Editing a minibinder against a bacterial diguanylate cyclase

Our target is a bacterial diguanylate cyclase, or possibly one domain of it: MEQSRRSGIPMTLLALDLDWFKSINDSLGHQAGDAALRGVADILRARIRRSDRAFRIGGEEFLTFLYGADAERGRQIAEDLRNAVASKPLVPGRPITVSIGVAAYSGDQNWEQWLNRCDQNLYGAKAAGRNAVVG

We start from this 67-residue minibinder: MSKKKKHEIKLAIIEGMIVLIGYPANGLDADEIEAILDEWELNGEASDKLYKKLKKVLKKVKEKYGN

Predicted structure:
Amino acid sequence: MEQSRRSGIPMTLLALDLDWFKSINDSLGHQAGDAALRGVADILRARIRRSDRAFRIGGEEFLTFLYGADAERGRQIAEDLRNAVASKPLVPGRPITVSIGVAAYSGDQNWEQWLNRCDQNLYGAKAAGRNAVVG
Amino acid sequence: MSKKKKHEIKLAIIEGMIVLIGYPANGLDADEIEAILDEWELNGEASDKLYKKLKKVLKKVKEKYGN
Repeated sequence: MEQSRRSGIPMTLLALDLDWFKSINDSLGHQAGDAALRGVADILRARIRRSDRAFRIGGEEFLTFLYGADAERGRQIAEDLRNAVASKPLVPGRPITVSIGVAAYSGDQNWEQWLNRCDQNLYGAKAAGRNAVVG
Repeated sequence: MSKKKKHEIKLAIIEGMIVLIGYPANGLDADEIEAILDEWELNGEASDKLYKKLKKVLKKVKEKYGN
């Protein structure tokens, strides 16, 4: 497997999942769910840098790649994103939140181990009560 | 979309980003990956077409530089 040698530039993954997305769709309809997803995407687009990229993976999950962010900076960005989502009226009358897993790349892990750690942290955020950042 | 498919998609995206960062002089392959990821970025949801394109380019890159 081809491996890039790290030159000291930090990289961090964020995995984001909309909290209670099925409940939003079930109680308010799929158009409300789509509005929530679009709103989260707009917040991501407005708040990440040109060197960062964010992708909607499917359903209610997003993956964000932060180039140049170490663990502390990655946590700060994640917390800012969580707060921005929570504070904006993306769906009238229904508060929307996200849970976020954070994983800074450790040079002794392969890409799959890095992704797994990020996903485990996302699961931890959900298990801790949602509307939370773990990592 | 299955949990396994989501994982494969996420891993392909990560590998694509690493190629872009690690191979700035790899013009043609890096340009193609960049174009795929730009088209994909926050574009509603991952498309099967873009995933297949990305996997094909990543396989080509791996064969050039992984041997």

At the site, the target's strands present Met11, Leu13, Phe55, Ile57, Leu63 and Phe65, beside Trp111, Trp114 and Leu115 on a helix. Charged residues, including Arg53, Glu61 and Asp119, border this hydrophobic patch. The binder's first helix lies along it, while its second helix and following loop meet the strand around Phe55.

Every structure and binding outcome here is computed, not measured. Each step edits the baseline, the best design so far. Edited residues are always the binder's, and the partners they touch are the target's.

We begin with G22A, G44E and A46G. Gly22 grazes Ser4, while loop residues Gly44 and Ala46 hydrogen-bond to Arg56 through their backbones. The predicted effect on binding is strongly unfavorable. The binder shifts, both bonds vanish, and its Leu42 loses a backbone bond to Ala54. Moving the flexible glycine may reshape the loop.

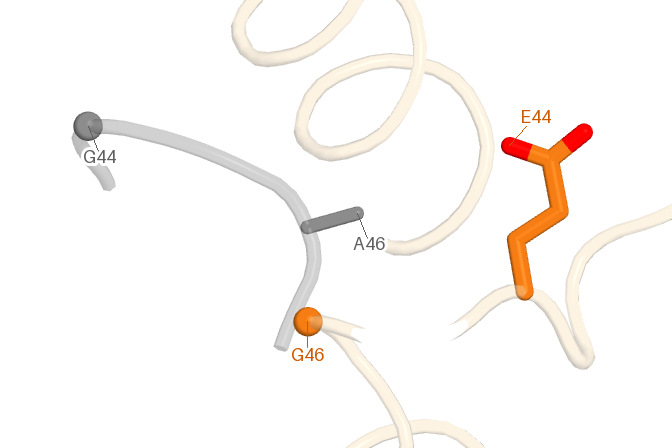
G44E and A46G, with no target residue near enough to draw; close-ups show old side chains in gray, new ones in orange and target residues in blue. Each close-up shows one of several predicted models, with close polar atoms joined by dashes; the text counts only contacts that most of the models share.

From the start again, we try I21Y, I33V and S47E. Ile21 rests on Met11, Phe65 and Tyr67; the other two make no lasting contact. Carrying these edits, the modelled complex appears more stable, and becomes the baseline. Tyr21 keeps Tyr67 and hydrogen-bonds to Ser51's backbone, while Glu47 meets Ile57 and bonds to Gly58's backbone. Polar anchors around the patch probably help, though we cannot divide the credit.

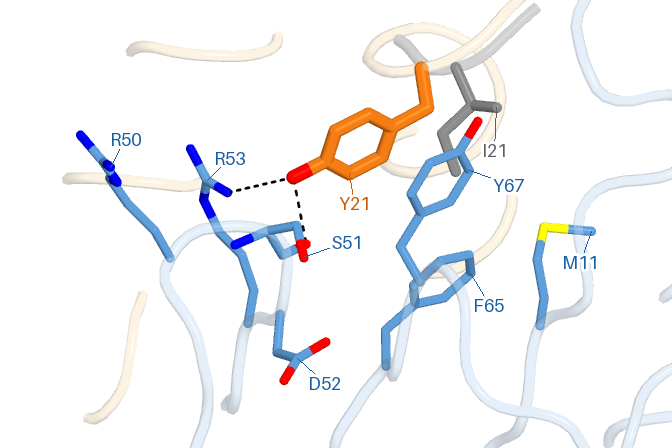
I21Y beside target Met11, Ser51, Phe65 and Tyr67.

Next come I13M and L37V. Both old residues touch Phe55, and Ile13 also reaches Leu63. Computationally, this binder binds less favorably than the baseline. Met13 loses Leu63, while Val37 keeps Phe55 and adds Arg53. Flexible methionine and shorter valine may fit less snugly around the ring.

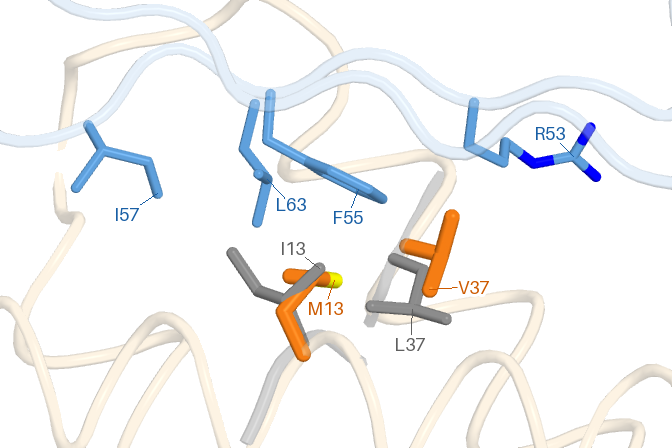
I13M and L37V around target Arg53, Phe55 and Leu63.

Now take H7P, K10M and L42Y. His7 hydrogen-bonds to Glu112, Lys10 forms salt bridges with Glu61 and Asp119, and Leu42 nestles near Arg45 and Ala54. Predicted affinity stands far below the baseline's. No reliable binding arrangement emerges. Proline may distort the helix, and methionine cannot supply lysine's charge.

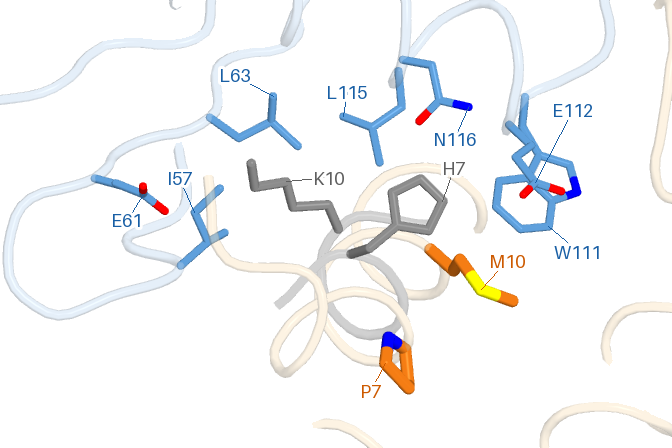
K10M and H7P near target Glu61, Glu112 and Leu115.

G22A and P24K change two first-helix residues with no persistent target contact. Put simply, they are predicted to make the binder stick more tightly, and we keep both. Neither gains a partner, and binder Ile13 loses Leu63, so contacts don't explain this. Replacing glycine and proline may steady the helix.

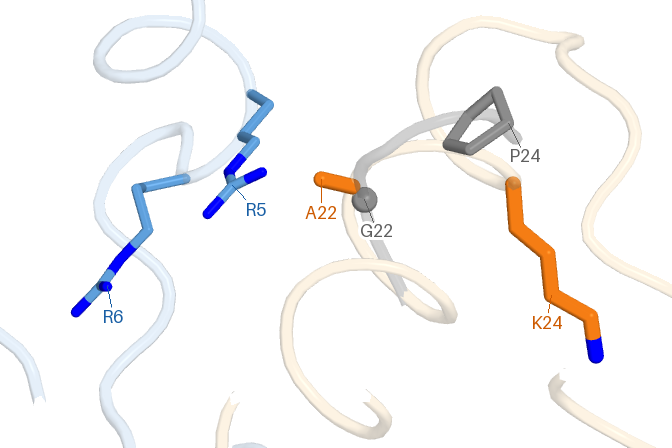
G22A and P24K near target Arg5 and Arg6.

Then we have M17L, I18P and D38Y. Met17 lies against Arg53, Phe55 and Phe65, Ile18 against Met11, Phe65 and Trp111, and Asp38 pairs with Arg53. The modelled interface is plausibly much less stable. The binder finds no convincing placement, perhaps because proline interrupts the main binding helix.

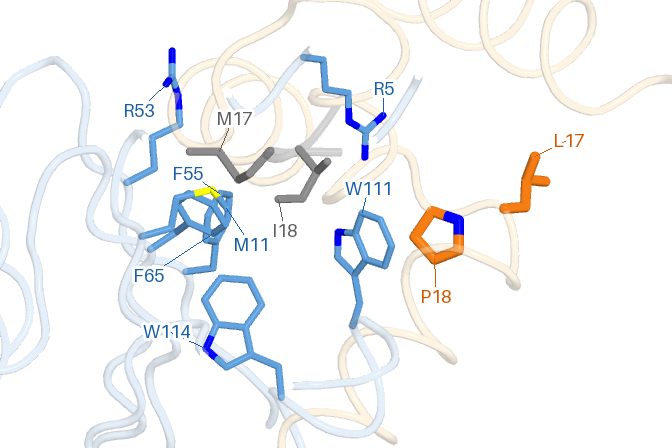
M17L and I18P overlaid on the earlier pose, near target Phe55, Phe65 and Trp111.

Consider I18Q, L42W and E47Y. Ile18 sits on the hydrophobic patch, Leu42 bonds to Ala54, and Glu47 to Gly58. The computed call on binding is unfavorable. Gln18 loses Phe65, Trp42 only brushes Arg45, and Tyr47 touches Gly58 without the bond. Polar glutamine probably suits the patch poorly, though all three could contribute.

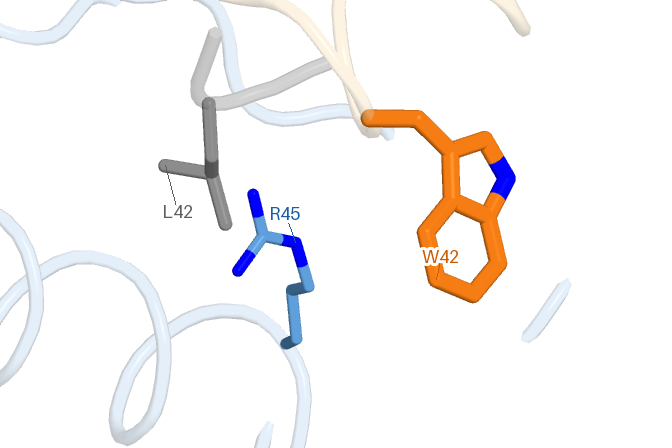
L42W beside target Arg45.

E15I and G44P alter residues that only skim Trp111 and Arg56, respectively. With this pair, the predicted complex appears far less stable than the baseline. It has no dependable binding geometry, and such faint original contacts do not tell us why.

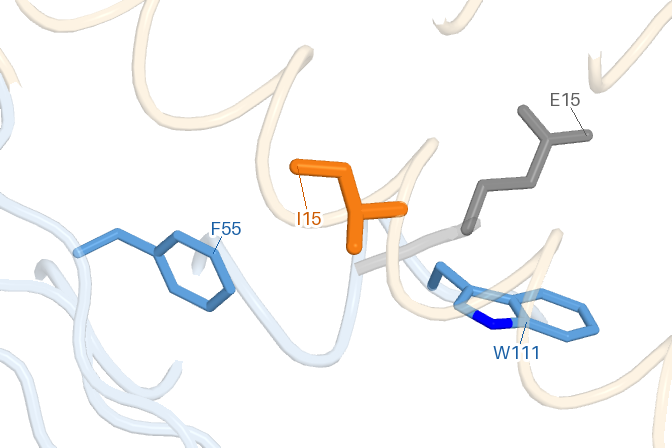
E15I overlaid on the earlier pose, with target Phe55 and Trp111.

We turn to K6Y, K10R and E15K. Both lysines lie on Ile57 and pair with Glu61, Lys10 also with Asp119, while Glu15 grazes Trp111. In the calculation, binding compares very unfavorably with the baseline. No trustworthy pose appears. Tyrosine removes a charge, and arginine's broader tip may not fit where lysine does.

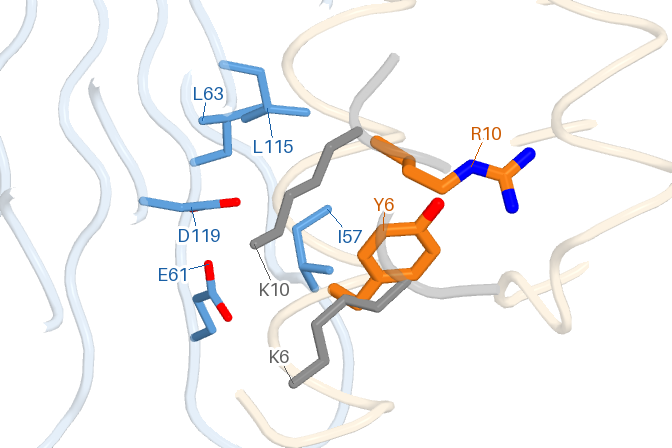
K10R and K6Y overlaid on the earlier pose, near target Ile57, Glu61 and Asp119.

The next step combines I18V, L37E, L42V and N67D. Ile18 covers Met11, Phe65 and Trp111, Leu37 touches Phe55, Leu42 bonds to Ala54, and Asn67 has no partner. Expected affinity falls far below the baseline's. Val18 keeps its contacts, but Val42 detaches. Glu37 trades Phe55 for a salt bridge with Arg53, which binder Glu34 and Glu41 both release. The new bridge seems a poor exchange.

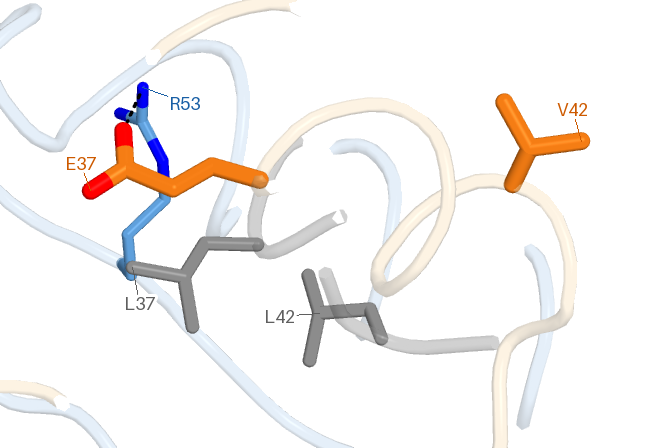
L42V and L37E with target Arg53.

Now come Y21I, A25P, E47S and K55I. Tyr21 and Glu47 bond to the target's backbone; Ala25 and Lys55 make no regular contact. In short, the binder is predicted to hold less tightly. Ile21 rests on Phe65 and Tyr67, but both hydrogen bonds are gone. That fits our anchor idea, although the added helix proline could also matter.

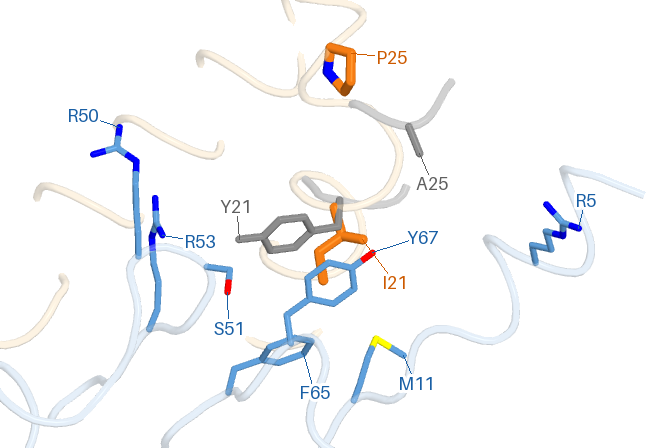
Y21I and A25P near target Ser51, Phe65 and Tyr67.

Next are K6I, H7L, I14M and E47N. Lys6, His7 and Glu47 make polar contacts with Glu61, Glu112 and Gly58, while Ile14 sits among Leu13, Trp111, Trp114 and Leu115. The predicted interface is plausibly as stable as before, so the baseline stays. Those polar interactions disappear, but Met14 keeps its neighbors and adds Phe65. Extra packing may offset the losses.

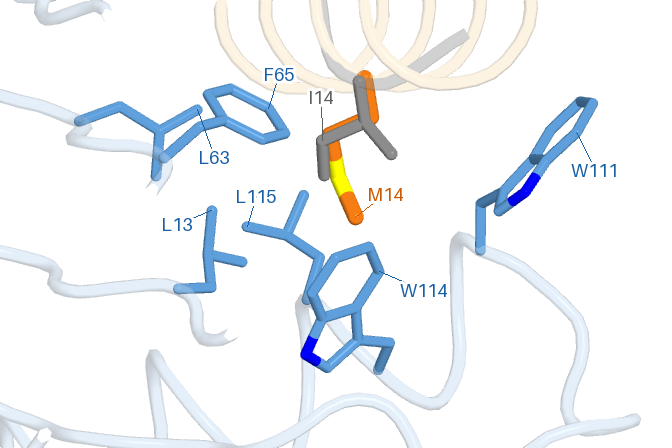
I14M among target Leu13, Phe65, Trp111, Trp114 and Leu115.

We move to I13R, I14L, A22E and L42I. Ile13 touches Phe55, Ile14 fills its hydrophobic hollow, Ala22 has no partner, and Leu42 bonds to Ala54. The computed verdict is strongly unfavorable. Leu14 swaps Leu115 for Phe65, and Ile42 retains only Ala41. Arg13 lies against Phe55 and Ile57, where burying a charge is probably costly.

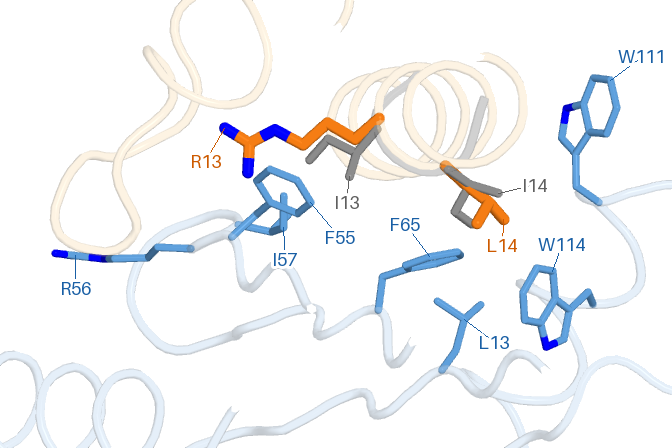
I14L and I13R near target Phe55, Ile57, Phe65 and Trp111.

M17L and D38S revisit two partners of Arg53, with Met17 also touching Phe55 and Phe65. The modelled complex appears about as stable as the baseline, which we retain. Leu17 keeps the same partners, while Ser38 gives up the salt bridge. That bridge looks dispensable, perhaps because other binder acids sit nearby.

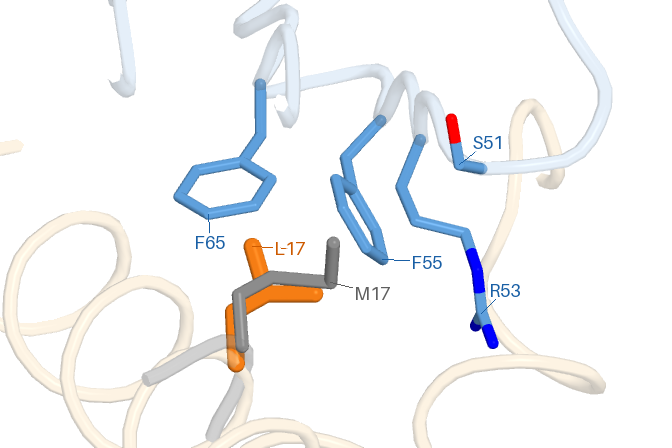
M17L against target Arg53, Phe55 and Phe65.

Then we try I18T, Y21E and G66S. Ile18 lies on the patch, Tyr21 meets Ser51 and Tyr67, and Gly66 has no steady partner. Computationally, the binder fares far worse than the baseline. No credible pose remains. Threonine and glutamate likely strip too much hydrophobic surface from this end of the helix.

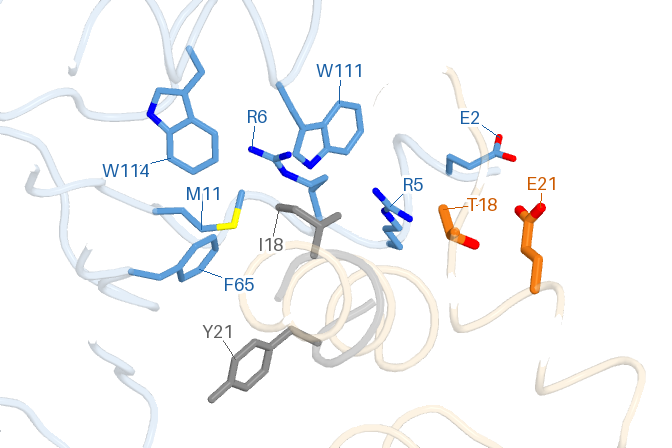
I18T and Y21E overlaid on the earlier pose, near target Met11, Phe65 and Trp111.

Take N26E, W40Y, E41K and E47W. Asn26 has no partner, Trp40 touches Phe55, Glu41 lies against Arg53, and Glu47 bonds to Gly58. Predicted affinity stands below the baseline's. Trp47 finds Phe55 and Arg56, but Tyr40 only skims Phe55. Lys41 bonds to Arg56's backbone yet brings positive charge near Arg53, so repulsion is a likely cost.

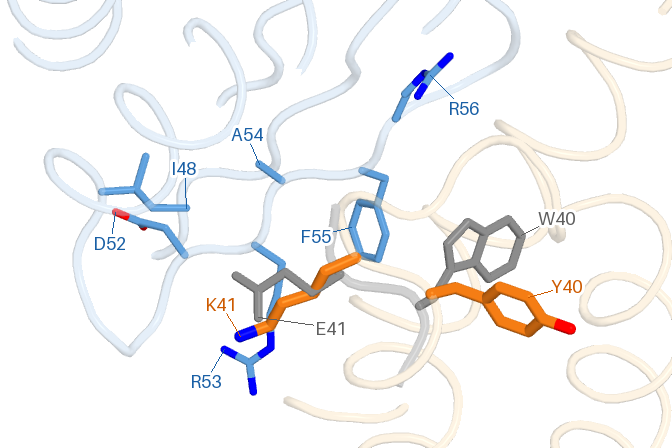
E41K and W40Y near target Arg53, Phe55 and Arg56.

Now we make M1D, L11V, I18V and W40M. Met1 brushes Gly58, Leu11 touches Glu112 and Leu115, Ile18 sits on the patch, and Trp40 on Phe55. Simply put, we expect the binder to stick much as before, and the baseline stands. Asp1 lets go, Val11 loses Leu115, and binder Lys6 loses its salt bridge. Val18 and Met40 keep their partners, suggesting smaller hydrophobic residues can serve there.

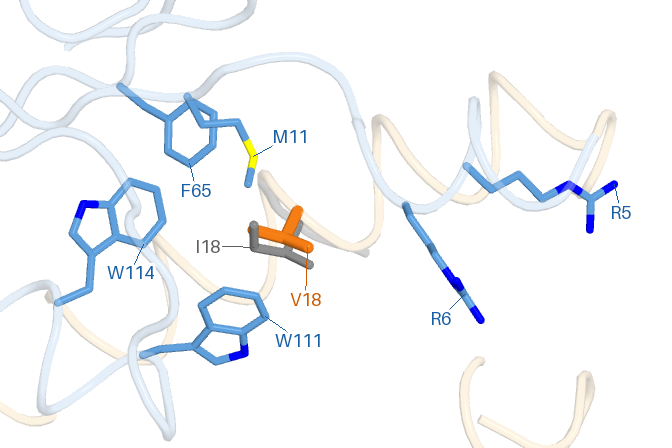
I18V beside target Met11, Phe65 and Trp111.

Another step brings Y23L, L42Q, G44P and D48E. Tyr23 and Asp48 have no lasting contacts, Leu42 bonds to Ala54, and Gly44 grazes Arg56. The modelled interface is plausibly more stable, and we adopt these edits. Gln42 leaves the target, but Pro44 settles on Arg56, binder Glu41 now bonds to Ala54's backbone, and binder Ile13 regains Leu63. Proline may stiffen a rearranged loop. Since G44P did badly alongside E15I, its effect may depend on its company.

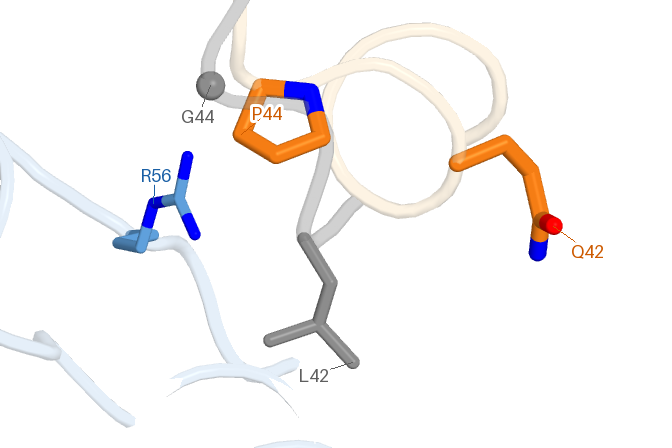
L42Q and G44P with target Arg56.

That design is our overall best, predicted to bind far better than the start. It carries I21Y, G22A, Y23L, P24K, I33V, L42Q, G44P, S47E and D48E: MSKKKKHEIKLAIIEGMIVLYALKANGLDADEVEAILDEWEQNPEAEEKLYKKLKKVLKKVKEKYGN

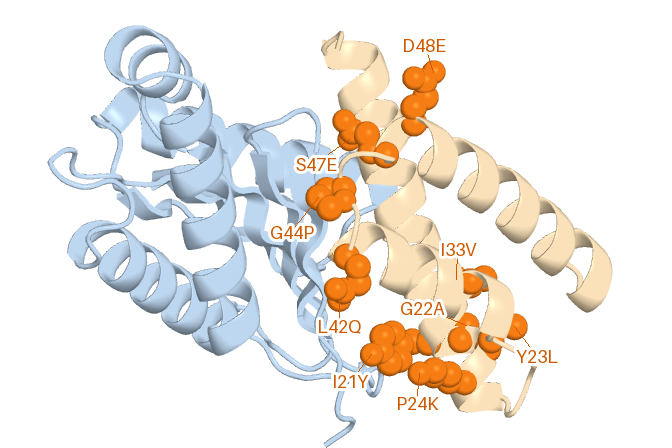
The final complex, with the target pale blue, the binder pale orange and side chains changed from the start as orange spheres.

So what does this target want? Remembering that edits always came in groups, the predictions favor an unbroken first helix with hydrophobic residues at binder positions 13, 14, 17 and 18, covering the patch from Phe55 to Trp111. Methionine at 14, leucine at 17 and valine at 18 seem tolerable. Binder positions 37 and 40 should offer nonpolar surface to Phe55.

Around that core, they favor binder Lys10 facing Glu61 and Asp119, acidic residues such as Glu41 facing Arg53, and Tyr21 and Glu47 bonding to the target's backbone. They also favor a loop that follows the strand from Ala54 to Arg56, which need not involve binder Leu42. They disfavor proline in the binding helix, polar or charged residues on the hydrophobic patch, and positive charge beside Arg53.